Engineer: The target is a glyoxalase from Actinomycetes.

Target sequence: MVSEGIGALFLETHNWGKAARFFQALGYEIEFETDHQSGQLRSKVGPPVFIAEIPEDRTPGMQLVLRIADAEAAEQQLKDLGLEGPFEPTHFGTMMTTLRDPDGRVWGLQAPLSGHTSEQA

Starting minibinder: SAKYRRRFQSRGYDPELIEYLLIGVEHFDKMSATILEMIYLVLKPRLGPQVDSAFDDLIAVVEAR

This is the structural model for those sequences.
């Protein structure tokens, strides 16, 4: 098994308040709201959703991240599927890369550090 | 806060990037690390290598508090 499922969602919107109310009607709760027309929402089950307002001249999109059990195994199994580079360390003690799907969407792939414990700040 | 905004502005970061850095500074303890990584992924193709510097700066600011 390469993926362990979706680990987080980042949603763009043109209206933070309307987007937040939409998710609240579906049973999400606001974990916190920022002073920057954005916030993080969470349901009882599943990953957190961060929602942020973007300028009107860009179409709102969505960014997803898949949790990956093992970066090295994934690099071998996914190399021919549009992996955009090797897994590299992040600022947060994980390994990350991107994968382009058949329709051109870019997915984040996040894995634990190989053979190392994640550092905490 | 106004001092962190001035700091990031003095570094020449894109205004939109600065807003996300401020979100990170203000909500680092509550915000999912995965979400911050996703913001990095969304911004890097559009804004280029300044995003790497900005996230290093964010971590430095957070760790100094």
């Amino acid at each position: 098994m390469v993926s362990e499922g979706i680990g987080a969602l980042f949603l763009e919107t043109h209206n933070w308040g309307k987007a937040a109310r939409f998710f609240q009607a579906l049973g999400y709760e606001i974990e916190f709201e920022t002073d920057h027309q954005s916030g993080q929402l969470r349901s009882k089950v599943g990953p957190p959703v961060f929602i942020a307002e973007i300028p009107e001249d860009r179409t709102p999109g969505m960014q997803l991240v898949l949790r990956i059990a093992d970066a090295e195994a994934a690099e071998q199994q996914l190399k021919d599927l549009g992996l955009e580079g090797p897994f590299e360390p992040t600022h947060f003690g994980t390994m990350m890369t991107t994968l382009r799907d058949p329709d051109g969407r870019v997915w984040g792939l996040q894995a634990p550090l190989s053979g190392h414990t994640s550092e905490q700040a | 806060s106004a001092k962190y905004r001035r700091r990031f502005q003095s570094r020449g970061y894109d205004p939109e990037l600065i807003e996300y850095l401020l979100i990170g500074v203000e909500h680092f303890d509550k915000m999912s690390a995965t979400i911050l990584e996703m913001i990095y992924l969304v911004l890097k193709p559009r804004l280029g290598p300044q995003v790497d510097s900005a996230f290093d700066d964010l971590i430095a600011v957070v760790e100094a508090r």

All structures and binding outcomes here are computed, and none is measured.

What happens with M31E and E37G in the binder?

Analyst: The design is predicted to bind worse, so the start remains the reference. Binder Met31 lies against target Phe32 and Phe50; glutamate loses Phe50 and approaches the like charge of the target's own Glu31. Binder Glu37 hydrogen-bonds to target Thr90, Thr94 and Gln110, which glycine, lacking a side chain, gives up. Either substitution could be responsible.

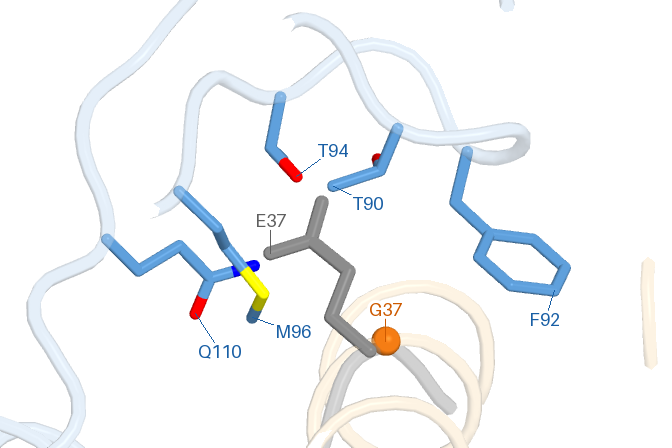
E37G near target Thr90, Thr94 and Gln110, with the old side chain gray, the new one orange and target residues blue. Throughout, dashed lines are the polar contacts of just the one model drawn; some don't hold up in repeat predictions, and the text doesn't count them.

Engineer: What about E37D alone?

Analyst: This is expected to enhance affinity, and it becomes the reference. Binder Asp37, in helix 3, keeps the hydrogen bonds to target Thr90, Thr94 and Gln110 while dropping the contact with Phe92. A shorter, less flexible acid may hold those partners at lower cost.

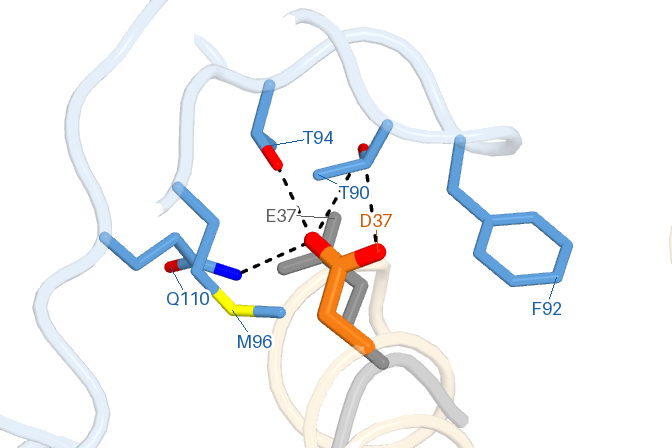
E37D among target Thr90, Phe92, Thr94, Met96 and Gln110.

Engineer: And E19N, in helix 2?

Analyst: It ranks about level with the reference, which stays. Binder Glu19 hydrogen-bonds to target His36, whereas asparagine simply rests against it. Binder Glu26 also loses its bond to that histidine, so neither bond seems essential.

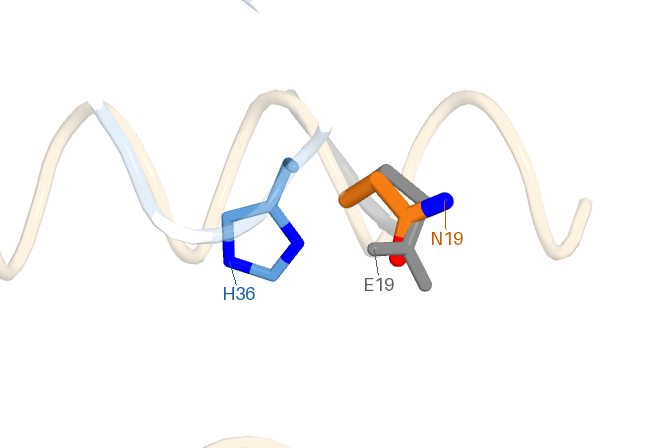
E19N beside target His36.

Engineer: How do E19T and H27N fare together?

Analyst: The modelled interaction gets stronger, and both carry forward. Binder Thr19 touches target His36 without the former hydrogen bond. Farther along helix 2, binder His27 contacts target Phe32 and Thr34, while asparagine keeps only Thr34. These contacts don't explain the gain, and neither substitution can be credited separately.

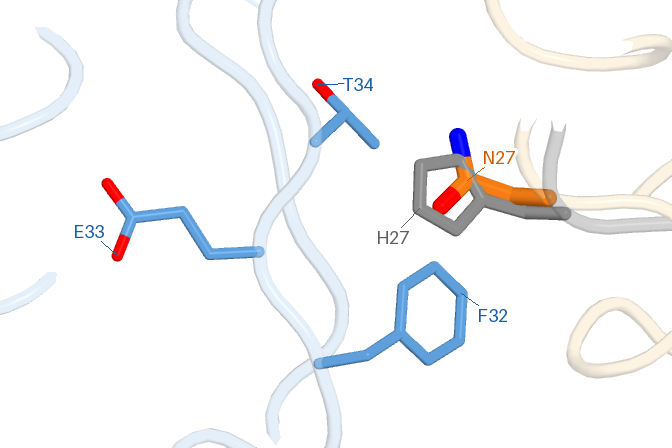
H27N near target Phe32, Glu33 and Thr34.

Engineer: What do R46E and L58M do?

Analyst: They are expected to reduce affinity and are set aside. Binder Arg46, in helix 3, sits against the like-charged target Arg58. Glutamate might seem a natural partner there, yet it finds no lasting contact. In helix 4, binder Met58 meets target Phe92 just as leucine does. Binder Leu41 loses target Gln63, but the cause of the decline is unclear.

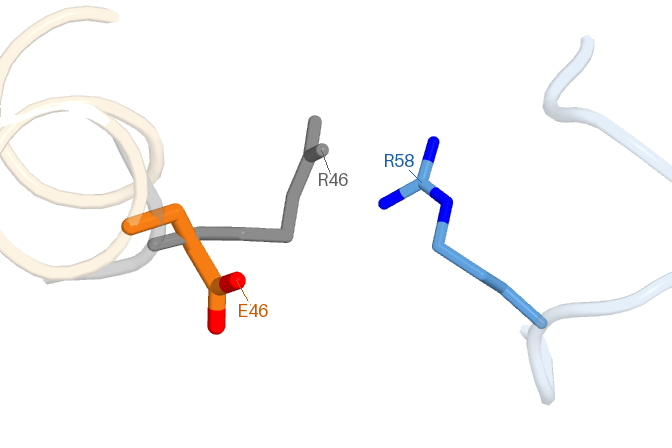
R46E near target Arg58.

Engineer: Suppose the binder takes E16A and M38A.

Analyst: That design is predicted to bind better and becomes the reference. In helix 2, binder Ala16 gives up glutamate's salt bridge to target Arg58, and binder Asp14 forms one instead. In helix 3, binder Met38 spreads across target Ala8, Leu9, Phe10, Gln63, Leu64 and Val65, whereas alanine touches only Gln63. Meanwhile, binder Tyr20 gains a hydrogen bond to target Glu12, and binder Thr34 reaches target Gly7. Less bulk may let the helix settle closer to the target's strands, though the substitutions are not separated here.

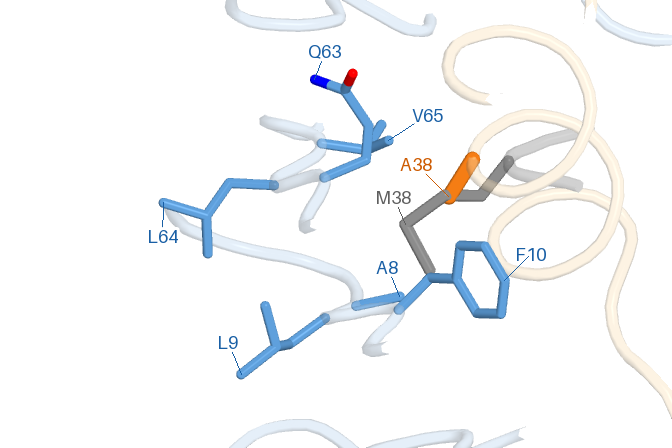
M38A facing target Ala8, Phe10, Gln63 and Val65.

Engineer: Where do L36E and L47N leave things?

Analyst: The design is far less likely to bind, by the model, and is dropped. In the reference, binder Leu36 leans on target Phe92, and binder Leu47 only grazes target Arg58. With both helix 3 substitutions, the binder cannot be placed reliably, so the new contacts are unknown. A charge beside the aromatic ring may be unfavorable, or losing these leucines may unsettle the binder's fold.

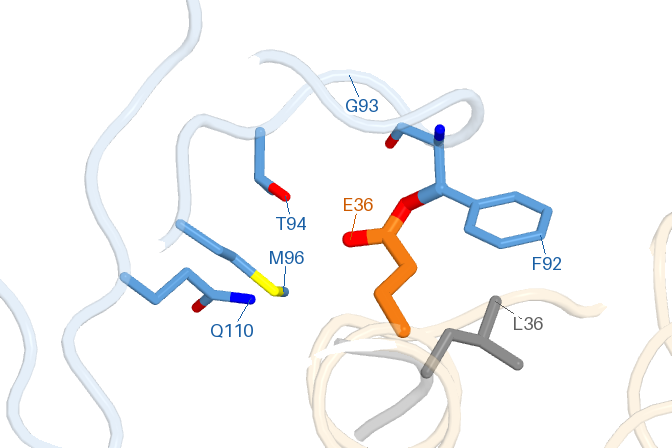
L36E near target Phe92, Thr94 and Met96.

Engineer: What about R46I?

Analyst: Expected affinity is about unchanged, and the reference stands. Binder Arg46 now forms a salt bridge with target Glu12; isoleucine loses it and merely brushes target Arg58. The bridge from binder Asp14 to target Arg58 goes too, while binder Val42 gains target Gln63. These charge pairs appear to add little overall.

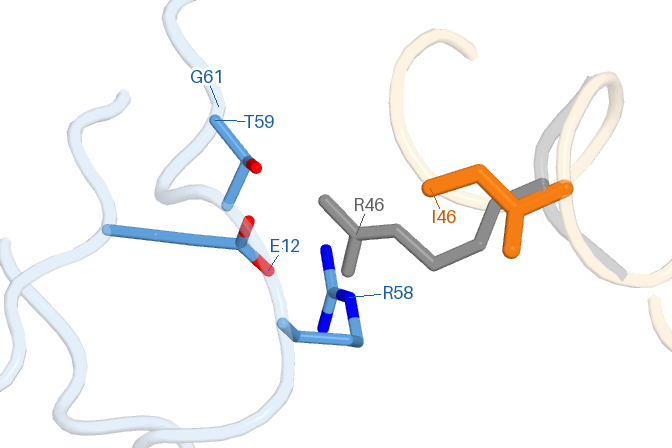
R46I near target Glu12, Arg58 and Thr59.

Engineer: How does A38F compare?

Analyst: It ranks far lower, so alanine stays. Binder Phe38 reaches target Ala8, Phe10 and Val65 as well as the Gln63 that alanine touches. However, binder Thr34, one helical turn away, loses target Gly7, Ala8 and Val65. The rigid ring probably props the helix away from the strands, costing more than its added contacts repay. That reading also fits the earlier gain when alanine replaces methionine.

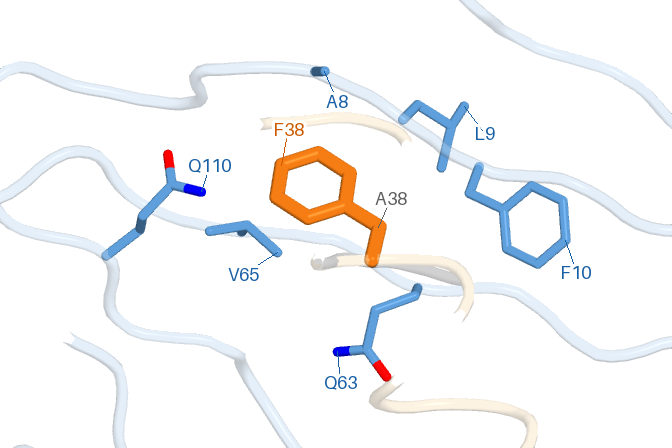
A38F facing target Ala8, Phe10, Gln63 and Val65.

Engineer: And A16V with Y20L?

Analyst: The modelled interaction is about as strong, and neither is kept. Binder Val16 meets target Pro55 and Arg58, where alanine hardly reaches Arg58. Binder Tyr20 covers target Phe10 and Ala52 and hydrogen-bonds to Glu12; leucine loses the bond and scarcely touches the other residues. Gains at valine and elsewhere may offset this, so the pair doesn't show that tyrosine is dispensable.

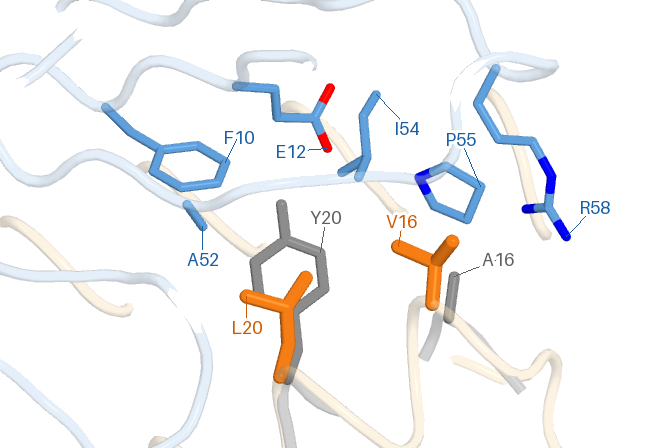
Y20L and A16V near target Phe10, Glu12, Ala52, Pro55 and Arg58.

Engineer: What comes of L36A and L41M?

Analyst: The design is predicted to bind about equally well, leaving the reference in place. Binder Ala36 still touches target Phe92, so leucine's full bulk seems unnecessary. Also in helix 3, binder Met41 keeps leucine's contacts with target Gln63 and Met96 and trades Thr98 for Gly108. Both positions stay nonpolar, which may explain the tolerance.

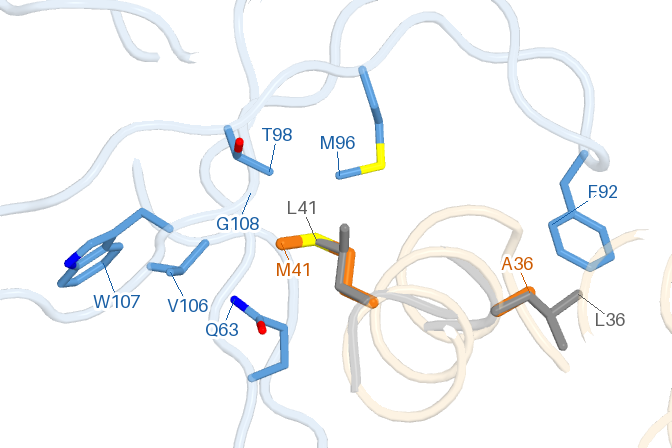
L41M and L36A near target Gln63, Phe92, Met96, Thr98 and Gly108.

Engineer: What if T19E is paired with L41S?

Analyst: The ranking hardly moves, and neither carries forward. Binder Glu19 restores the hydrogen bond to target His36, which threonine only touches. Binder Ser41 gives up leucine's contacts with target Met96 and Thr98 but hydrogen-bonds to Gln63. The new bonds may compensate for the lost packing, and position 41 apparently need not be hydrophobic.

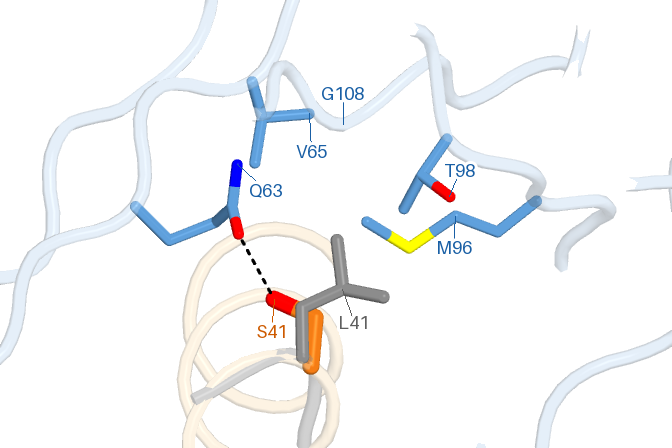
L41S near target Gln63, Met96 and Thr98.

Engineer: And D14Q, in the loop before helix 2?

Analyst: It is about as likely to bind, by the model, so the reference holds. Binder Asp14 has a salt bridge with target Arg58, while neutral glutamine has no stable partner. Binder Ile23 and Val42 pick up target Phe50 and Gln63, respectively. Again, the bridge looks expendable.

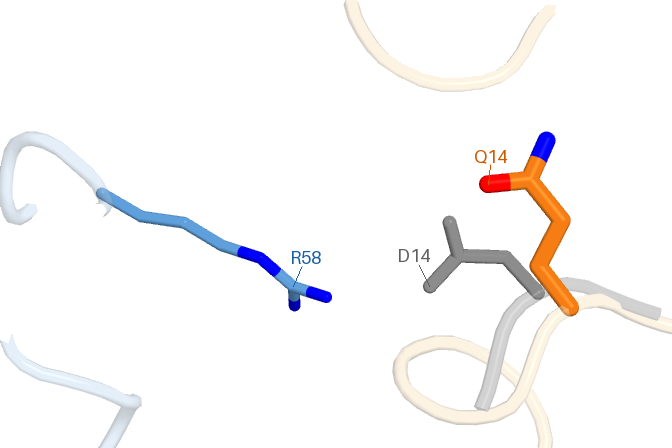
D14Q near target Arg58.

Engineer: How about E26D with Y40R?

Analyst: The modelled interaction gets weaker, and both are discarded. In helix 2, binder Asp26 keeps glutamate's hydrogen bond to target His36 and avoids the nearby like charge of target Asp35. In helix 3, binder Tyr40 rests against target His91, whereas arginine only skims Thr90, His91 and Met96. Losing the aromatic contact is a plausible cause, though aspartate's poorer fit in helices could contribute.

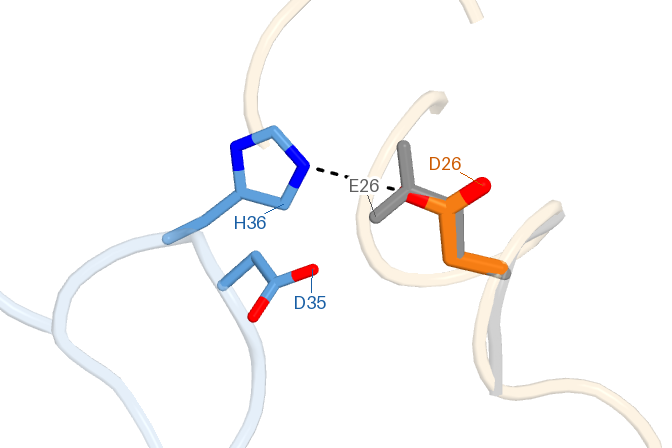
E26D beside target Asp35 and His36.

Engineer: What is the effect of I23K and K30V?

Analyst: They are expected to reduce affinity sharply, so the reference stays. Both are in helix 2. Binder Lys23 keeps isoleucine's contact with target His36 and adds Ser38, while binder Val30 touches target Phe32 as lysine does. The contacts don't account for so large a drop. Partly burying a charge at position 23 might, but the substitutions cannot be disentangled.

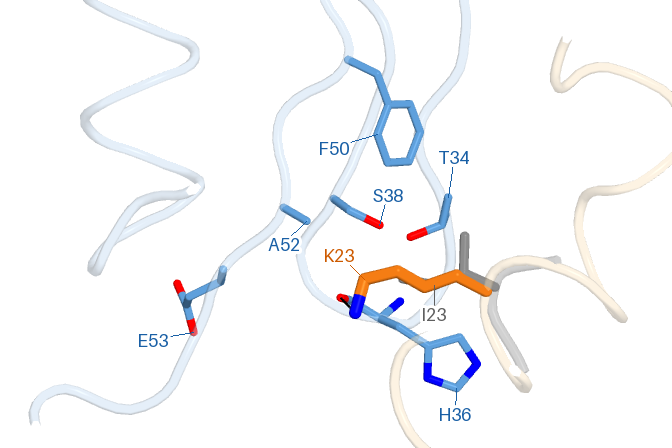
I23K near target Thr34, His36, Ser38 and Phe50.

Engineer: And K3E with I35T?

Analyst: Predicted binding stays much the same, and neither is adopted. Binder position 3, in helix 1, has no persistent target contact with either charge. In helix 3, binder Ile35 touches target Ala8 and Phe50; threonine keeps Phe50, which binder Ile23 now also reaches. Threonine's similar branched shape may be enough.

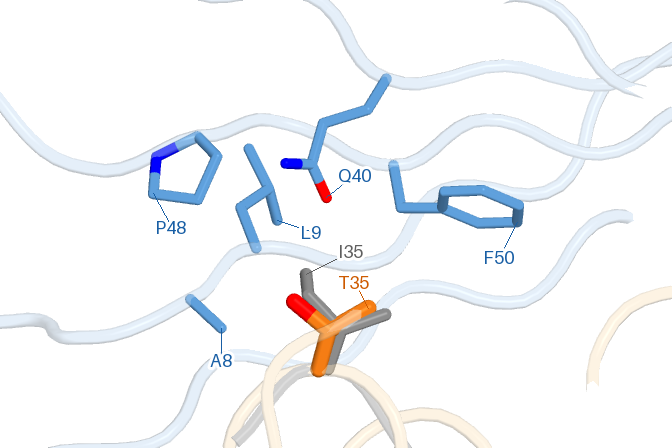
I35T near target Ala8 and Phe50.

Engineer: Which design is best overall?

Analyst: The one carrying E16A, E19T, H27N, E37D and M38A. It ranks far higher than the start, and its interface is predicted with confidence.

Final sequence: SAKYRRRFQSRGYDPALITYLLIGVENFDKMSATILDAIYLVLKPRLGPQVDSAFDDLIAVVEAR

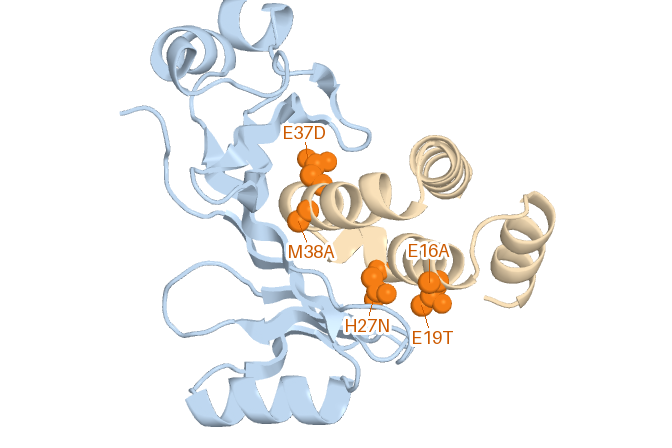
The whole final complex, with the target pale blue, the binder pale orange and side chains that differ from the start as orange spheres.

Engineer: So what does this target want from a binder?

Analyst: The predictions favor a close fit of helix 3 against the target's strands. Binder position 37 does best as a short acid bonding to target Thr90, Thr94 and Gln110, and position 38 as a small residue. That appears to leave binder Thr34 seated on target Gly7, Ala8 and Val65, with hydrogen bonds to Arg67 and Gln110.

Around this center, the favored design covers aromatic residues with mostly nonpolar side chains. Binder Phe28, Leu36, Phe55, Leu58 and Ile59 surround target Phe92, while binder Tyr20, Met31, Ile35, Ile39 and Val42 cover target Phe10 and Phe50. Binder Tyr40 meets target His91, and binder Ile23 meets target His36. Several of these are never varied, so their importance is inferred from the modelled structure.

Binder positions 19 and 41 accept varied side chains, and the salt bridges from positions 14 and 46 seem optional. The predictions argue most directly against a bulky ring at 38. On the evidence of paired substitutions only, they also discourage glycine at 37, glutamate at 46, and charges at 23, 31, 36 and 40.